Client: My target is a TraR/DksA family transcriptional regulator from Sulfurimonas sp., possibly just one domain: MQDENLQYFKEKLENLKSEVEGGIASLKERTKPVSPDVSLGRLTRQEAMQEQNMSLENLRQAEIRLKKINSALNRIHNKTFGECIDCGDDIAKERLEIMPENGLCIECASVKR

The starting minibinder is: SKEVRRIVEERQEAEELIDEILIEIRKAAKEGGDEKEKEEKIKKLKELARQLLQLLFNGSPKEIKEKLKEIFEKFKALQ

The predicted pose of the binder on its target:
Amino acid sequence: MQDENLQYFKEKLENLKSEVEGGIASLKERTKPVSPDVSLGRLTRQEAMQEQNMSLENLRQAEIRLKKINSALNRIHNKTFGECIDCGDDIAKERLEIMPENGLCIECASVKR
Amino acid sequence: SKEVRRIVEERQEAEELIDEILIEIRKAAKEGGDEKEKEEKIKKLKELARQLLQLLFNGSPKEIKEKLKEIFEKFKALQ
Repeated sequence: MQDENLQYFKEKLENLKSEVEGGIASLKERTKPVSPDVSLGRLTRQEAMQEQNMSLENLRQAEIRLKKINSALNRIHNKTFGECIDCGDDIAKERLEIMPENGLCIECASVKR
Repeated sequence: SKEVRRIVEERQEAEELIDEILIEIRKAAKEGGDEKEKEEKIKKLKELARQLLQLLFNGSPKEIKEKLKEIFEKFKALQ
């Protein structure tokens, strides 16, 4: 991939990284345990645990995305960005434009699903 | 755990729809015909994919469930 395209995707990924990091900080604030002394019946304990479990899943997904972004930035540094990490084929430009952090072509991604 | 599984399934459905949209974008780019209509279709498809990505990473599970069906219907109308 040409250096101009690599710089474009590097800046795109750096901006995305900042957004994801901010979202992780916000999710960590929302997933802190609720005090067990909250016995006034707005939410039952079971409902409160279910809401926490959903928020923890969102946090997990955000952290996975951040790891993918950092890995994609490493591939830009190593000049391998745009190549599928499984099969080595070029990733379609439309896929990179929409999901620059993903390292799989559409074919390999569908097999791993 | 049942609720976590539903969240995972709904996220997988959104990811699959993104991949279907990407395939349709590629098909539209290769089709002959009116270039203006083709560019407008691709623009709308990209916006739907962008909306799905926003839902996946910034949406609550409730928002994903509600919006996924709406975005799917808009995609069907563009095919």

Where do they meet?

Consultant: Binder helices 1 and 2 supply most contacts. The target offers a helical stretch from Gln50 to Arg65, and a hydrophobic patch of Ile98, Met99 and Ile106 bordered by Glu94, Arg95 and Arg113. All structures and binding changes here are computed predictions, not experimental observations. Each step swaps binder residues in the template, the best design so far.

Client: What does F57N do?

Consultant: It is predicted to weaken binding. The binder's Phe57 lies against target Arg65, whereas the asparagine variant has no reliable pose. Losing the ring's broad surface may be responsible.

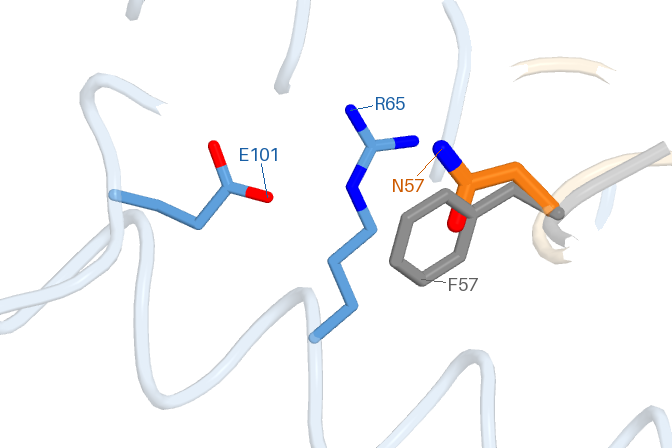
F57N near target Arg65 and Glu101, with the old side chain gray, the new one orange and target residues blue. Throughout, dashed lines are the polar contacts of just the one model drawn; a bond that most other predictions lack is treated as absent in the text.

Client: And L22V?

Consultant: This is predicted to bind far better and becomes the template. Leu22 touches target Arg95, while valine reaches Glu94, Arg95 and Ile106. Binder Arg26 also gains target Ala92 and Glu94, so the shorter side chain may let the helix settle closer.

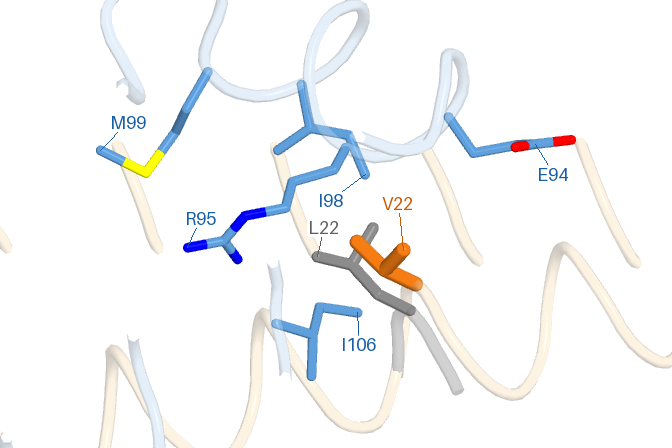
L22V among target Glu94, Arg95, Ile98, Met99 and Ile106.

Client: How about E3L+V4T+V8P+I25E?

Consultant: Binding is predicted to weaken sharply. Position 3 loses target Gln50, and Glu25 brings a negative charge beside target Glu94, where isoleucine packs without repulsion. Pro8 could also distort helix 1, but the causes cannot be separated.

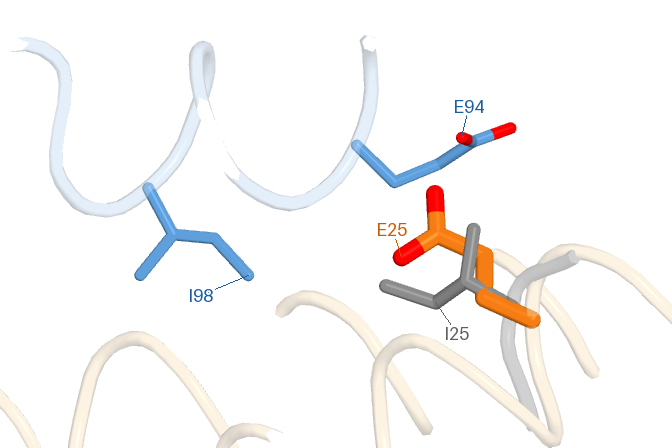
I25E beside target Glu94 and Ile98.

Client: What about E15D+A49L+L53F+G59E?

Consultant: By the model, it is much less likely to bind, and its placement is uncertain. In the template, Ala49 and Leu53 meet target Ile98, which larger residues may crowd. Shortening Glu15 could also cost its salt bridge to target Arg113.

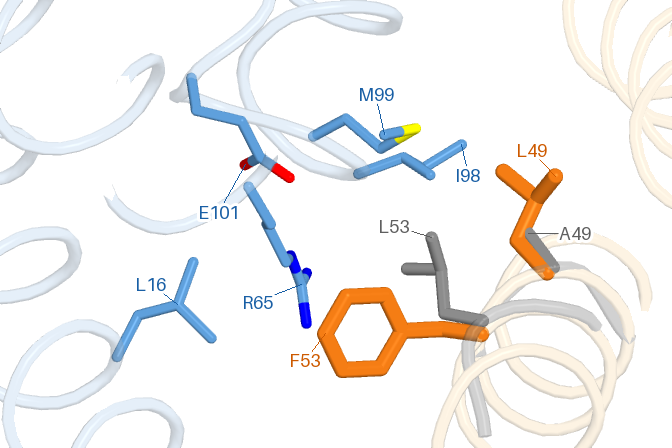
L53F and A49L near target Ile98 and Met99, with the variant laid onto the template's pose.

Client: And E15W alone?

Consultant: That is predicted to bind far worse. Tryptophan trades the Arg113 salt bridge for packing on target Met99, and contacts with target Gln50, Met54 and Gln61 vanish. Its bulk may shift the whole helix.

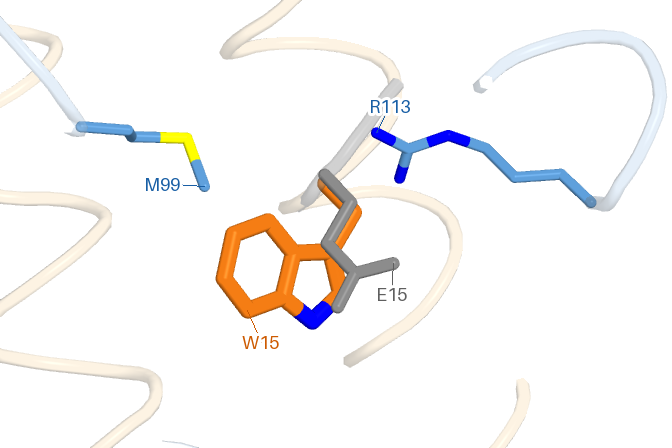
E15W with target Met99 and Arg113.

Client: What happens with E3L+V8Y+R11Y+F57W?

Consultant: The model predicts much weaker binding. Trp57 keeps target Arg65 and reaches target Leu16 and Val20, but positions 53 and 57 both lose Met99, and binder Glu15 loses its salt bridge. The new hydrophobic contacts apparently do not compensate.

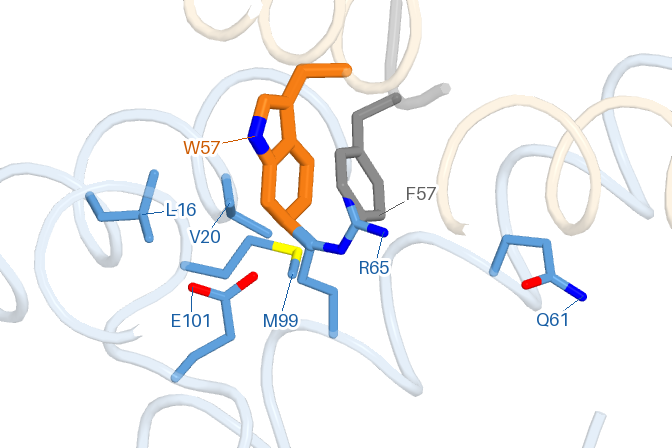
F57W near target Leu16, Val20, Arg65 and Met99.

Client: And R11E+E16S+R26K+L53N?

Consultant: It is predicted to bind worse. Glu11 and Ser16 keep their predecessors' packing partners, but Lys26 lacks arginine's salt bridge to target Glu94. Asn53 hydrogen-bonds to the backbone of target Ile98 while giving up Met99. Either loss could matter.

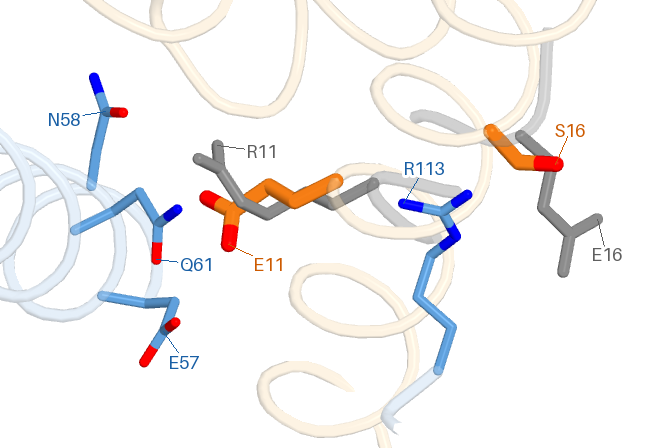
R11E and E16S with target Glu57, Asn58, Gln61 and Arg113.

Client: What of V4G+I25T+F57D?

Consultant: These swaps are predicted to weaken binding greatly. Thr25 still touches target Glu94, while Asp57 replaces the ring's packing on Arg65 and Met99 with an Arg65 salt bridge. Charge pairing may be a poor substitute, though Gly4 could also loosen helix 1.

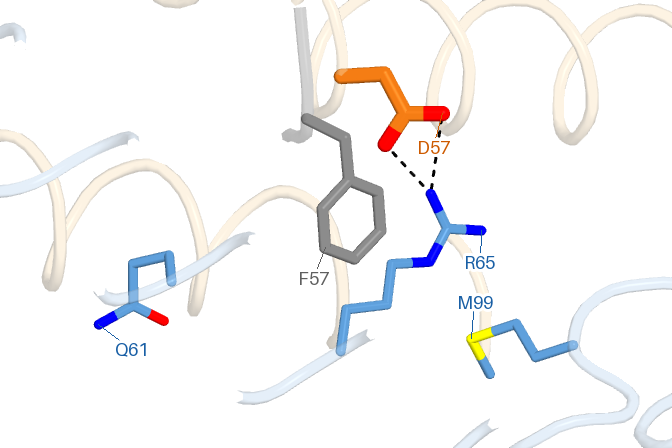
F57D with target Gln61, Arg65 and Met99.

Client: And R26Y?

Consultant: It is less likely to bind, by the model. Arg26 packs against target Ala92 and Glu94 and pairs with the latter's charge. Neutral tyrosine only grazes Glu94, suggesting that arginine's reach and charge both help.

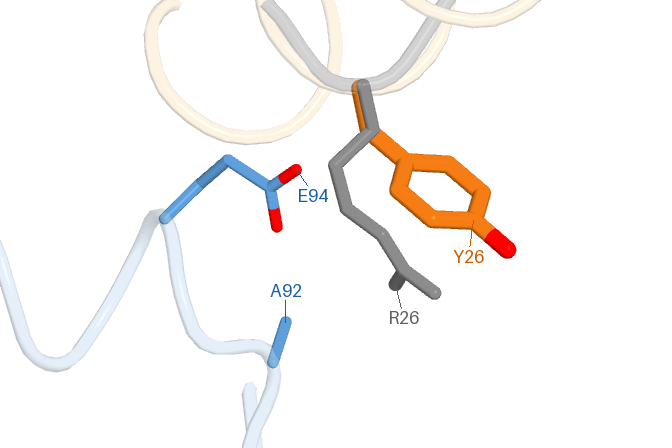
R26Y beside target Ala92 and Glu94.

Client: How does I18E+D19E+I23V+A49M fare?

Consultant: It is predicted to bind far worse, with no dependable pose. The template's Asp19 bridges target Arg95 and Arg113, an arrangement that longer glutamate might upset. Glu18 would also put charge near hydrophobic target Ile98.

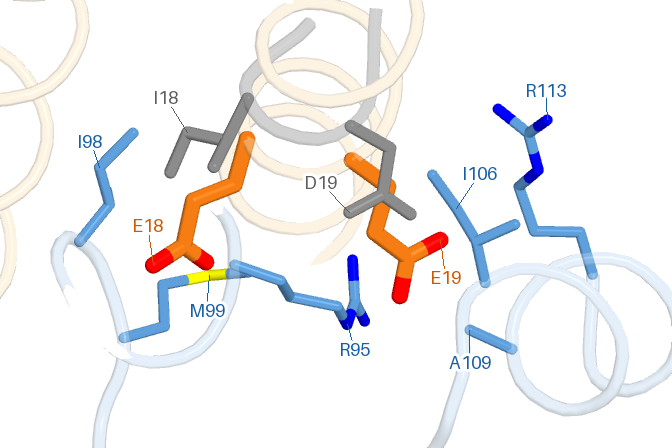
D19E and I18E near target Arg95, Ile98, Ile106 and Arg113.

Client: And R6L+V22D+R26E?

Consultant: Predicted binding is much weaker, and the model cannot place the binder with confidence. Val22 and Arg26 both touch target Glu94, so making them acidic plausibly replaces packing and attraction with repulsion.

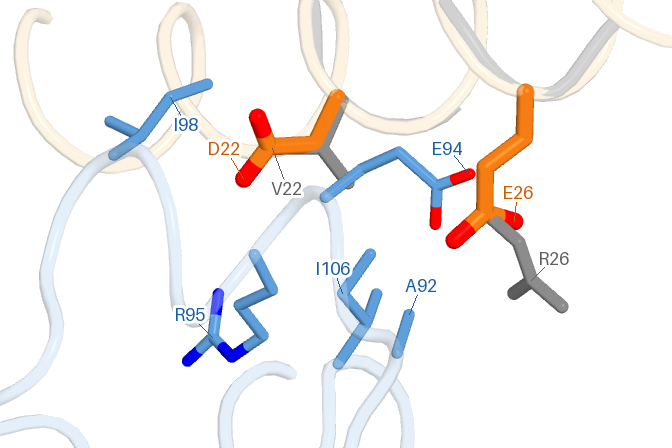
V22D and R26E near target Glu94, Arg95 and Ile106, with the variant laid onto the template's pose.

Client: What about E16Y+I18M+V22W?

Consultant: The model makes it far less likely to bind and finds no trustworthy pose. Tryptophan may not fit valine's space between target Glu94, Arg95 and Ile106, although the other swaps could contribute.

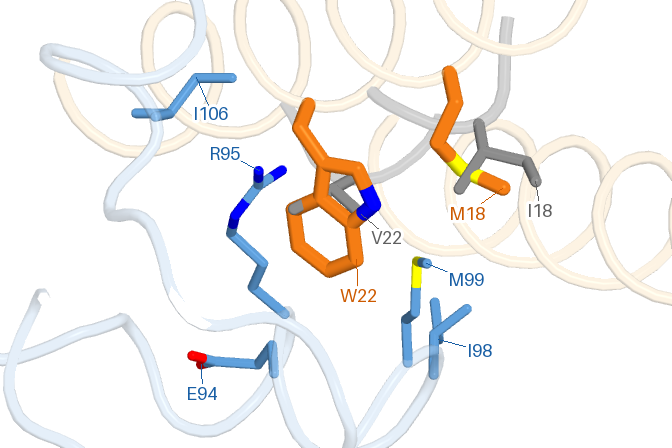
V22W and I18M near target Arg95, Ile98, Met99 and Ile106.

Client: And E16K+V22I+R50Y?

Consultant: Together they are predicted to strengthen binding, giving a new template. Ile22 keeps valine's contacts and adds target Ile98, while Lys16 still touches target Arg113. Arg50 has no steady partner, but Tyr50 packs on Ile98 and hydrogen-bonds to the backbone of target Glu97. That suits a ring with a polar tip, though no swap earns sole credit.

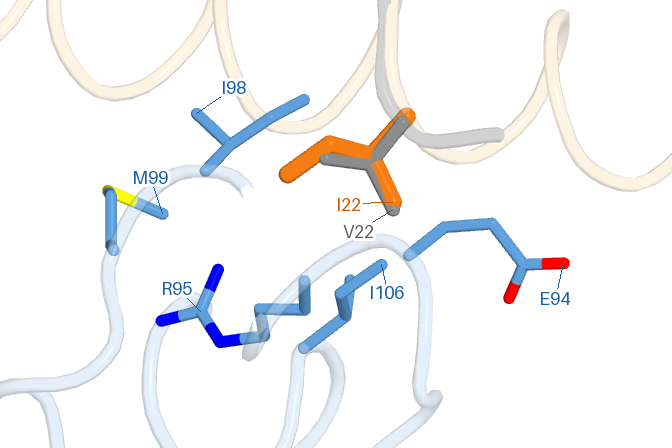
V22I among target Glu94, Arg95, Ile98, Met99 and Ile106.

Client: What does I7L+E15S+I22V+L53A give?

Consultant: It is predicted to bind better, so these swaps carry forward. Leu7 adds target Glu57 to its Met54 contact, and Ser15 hydrogen-bonds to target Arg113, which glutamate only brushes in the preceding template. Val22 and Ala53 relinquish target Ile98, while binder Tyr50 gains hydrogen bonds to target Lys12 and Glu97. Smaller side chains may allow a better overall fit.

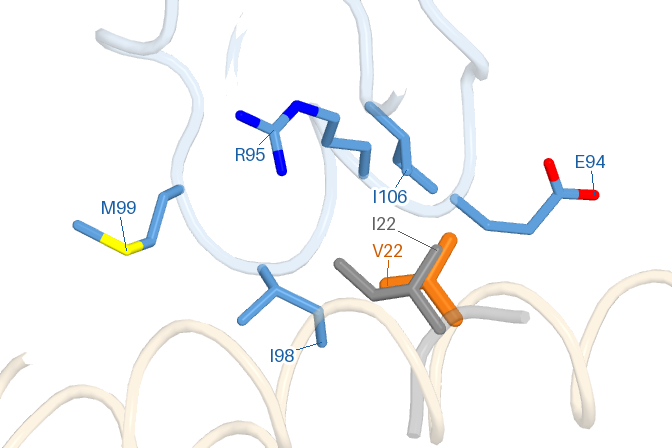
I22V among target Glu94, Arg95, Ile98, Met99 and Ile106.

Client: And L7R+I18A+F57L?

Consultant: A large loss of binding is predicted. Arg7 hydrogen-bonds to target Asn58, but binder Arg11 loses its own bond there. Ala18 has no steady contact, and Leu57 keeps target Arg65 and gains target Glu19 while losing Gln61 and Met99. Thinner coverage of the hydrophobic patch may contribute.

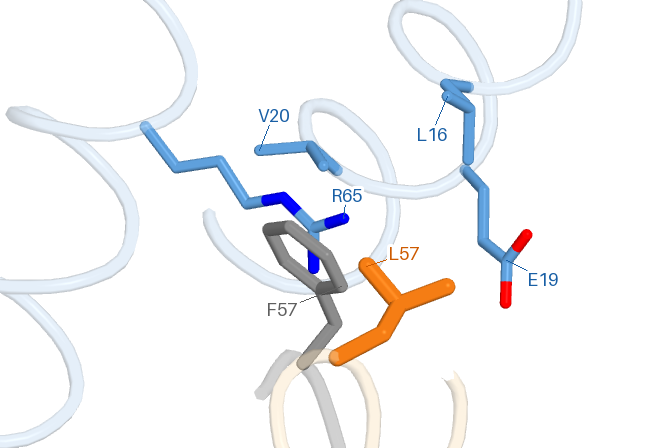
F57L near target Leu16, Glu19, Val20 and Arg65, with the old binder laid onto the new pose.

Client: How about R11K+K16R+L56A+F57E?

Consultant: It is predicted to bind worse. Lys11 preserves the hydrogen bond to target Asn58, and Glu57 on the binder forms a salt bridge with target Arg65. However, positions 53, 56 and 57 all lose target Met99, which probably outweighs that pairing.

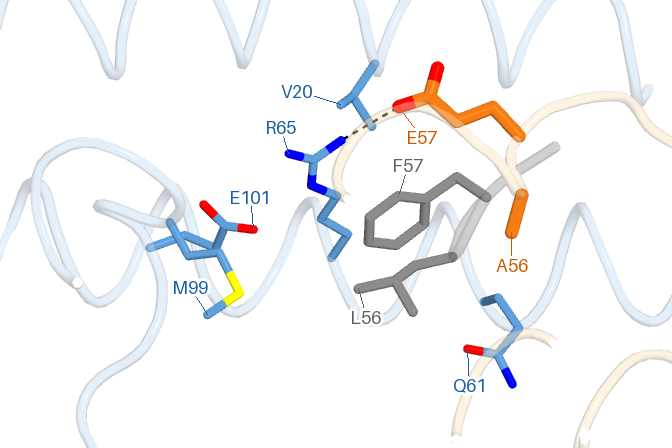
F57E and L56A near target Gln61, Arg65 and Met99.

Client: Which design comes out best?

Consultant: The one carrying I7L+E15S+E16K+L22V+R50Y+L53A. It is predicted to bind far better than the start, with a confidently modelled interface: SKEVRRLVEERQEASKLIDEIVIEIRKAAKEGGDEKEKEEKIKKLKELAYQLAQLLFNGSPKEIKEKLKEIFEKFKALQ

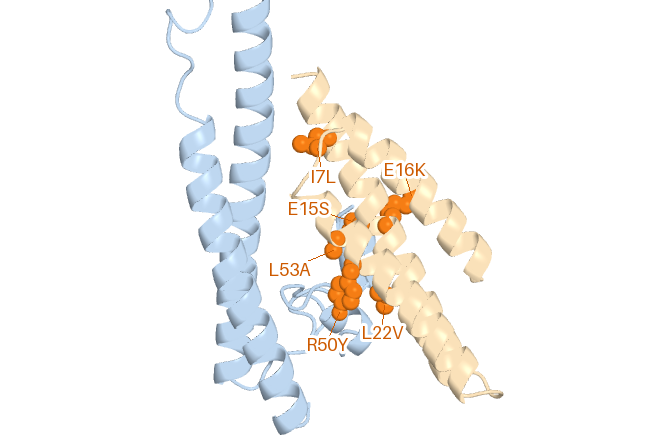
The final complex, target pale blue and binder pale orange, with side chains that differ from the start as orange spheres.

Client: So what does this target want?

Consultant: The predictions favor a compact, branched hydrophobic residue at binder position 22, valine or isoleucine, against target Arg95 and Ile106. Around it, they favor Asp19 bridging target Arg95 and Arg113, and Arg26 pairing with target Glu94. On helix 2, Ala49 and Tyr50 cover target Ile98, while Ala53, Leu56 and Phe57 cover Met99, with the phenyl ring also lying on Arg65. Along helix 1, hydrophobic Leu7 meets target Met54, and polar Arg11 and Ser15 hydrogen-bond to Asn58 and Arg113.

The predictions disfavor acidic residues facing target Glu94, tryptophan at binder positions 15 or 22, proline within helix 1, and replacing Phe57, even for a salt bridge. Support is firmest at positions 15, 22, 26 and 57, where single swaps isolate an effect; the rest is inferred from combined swaps and modelled contacts.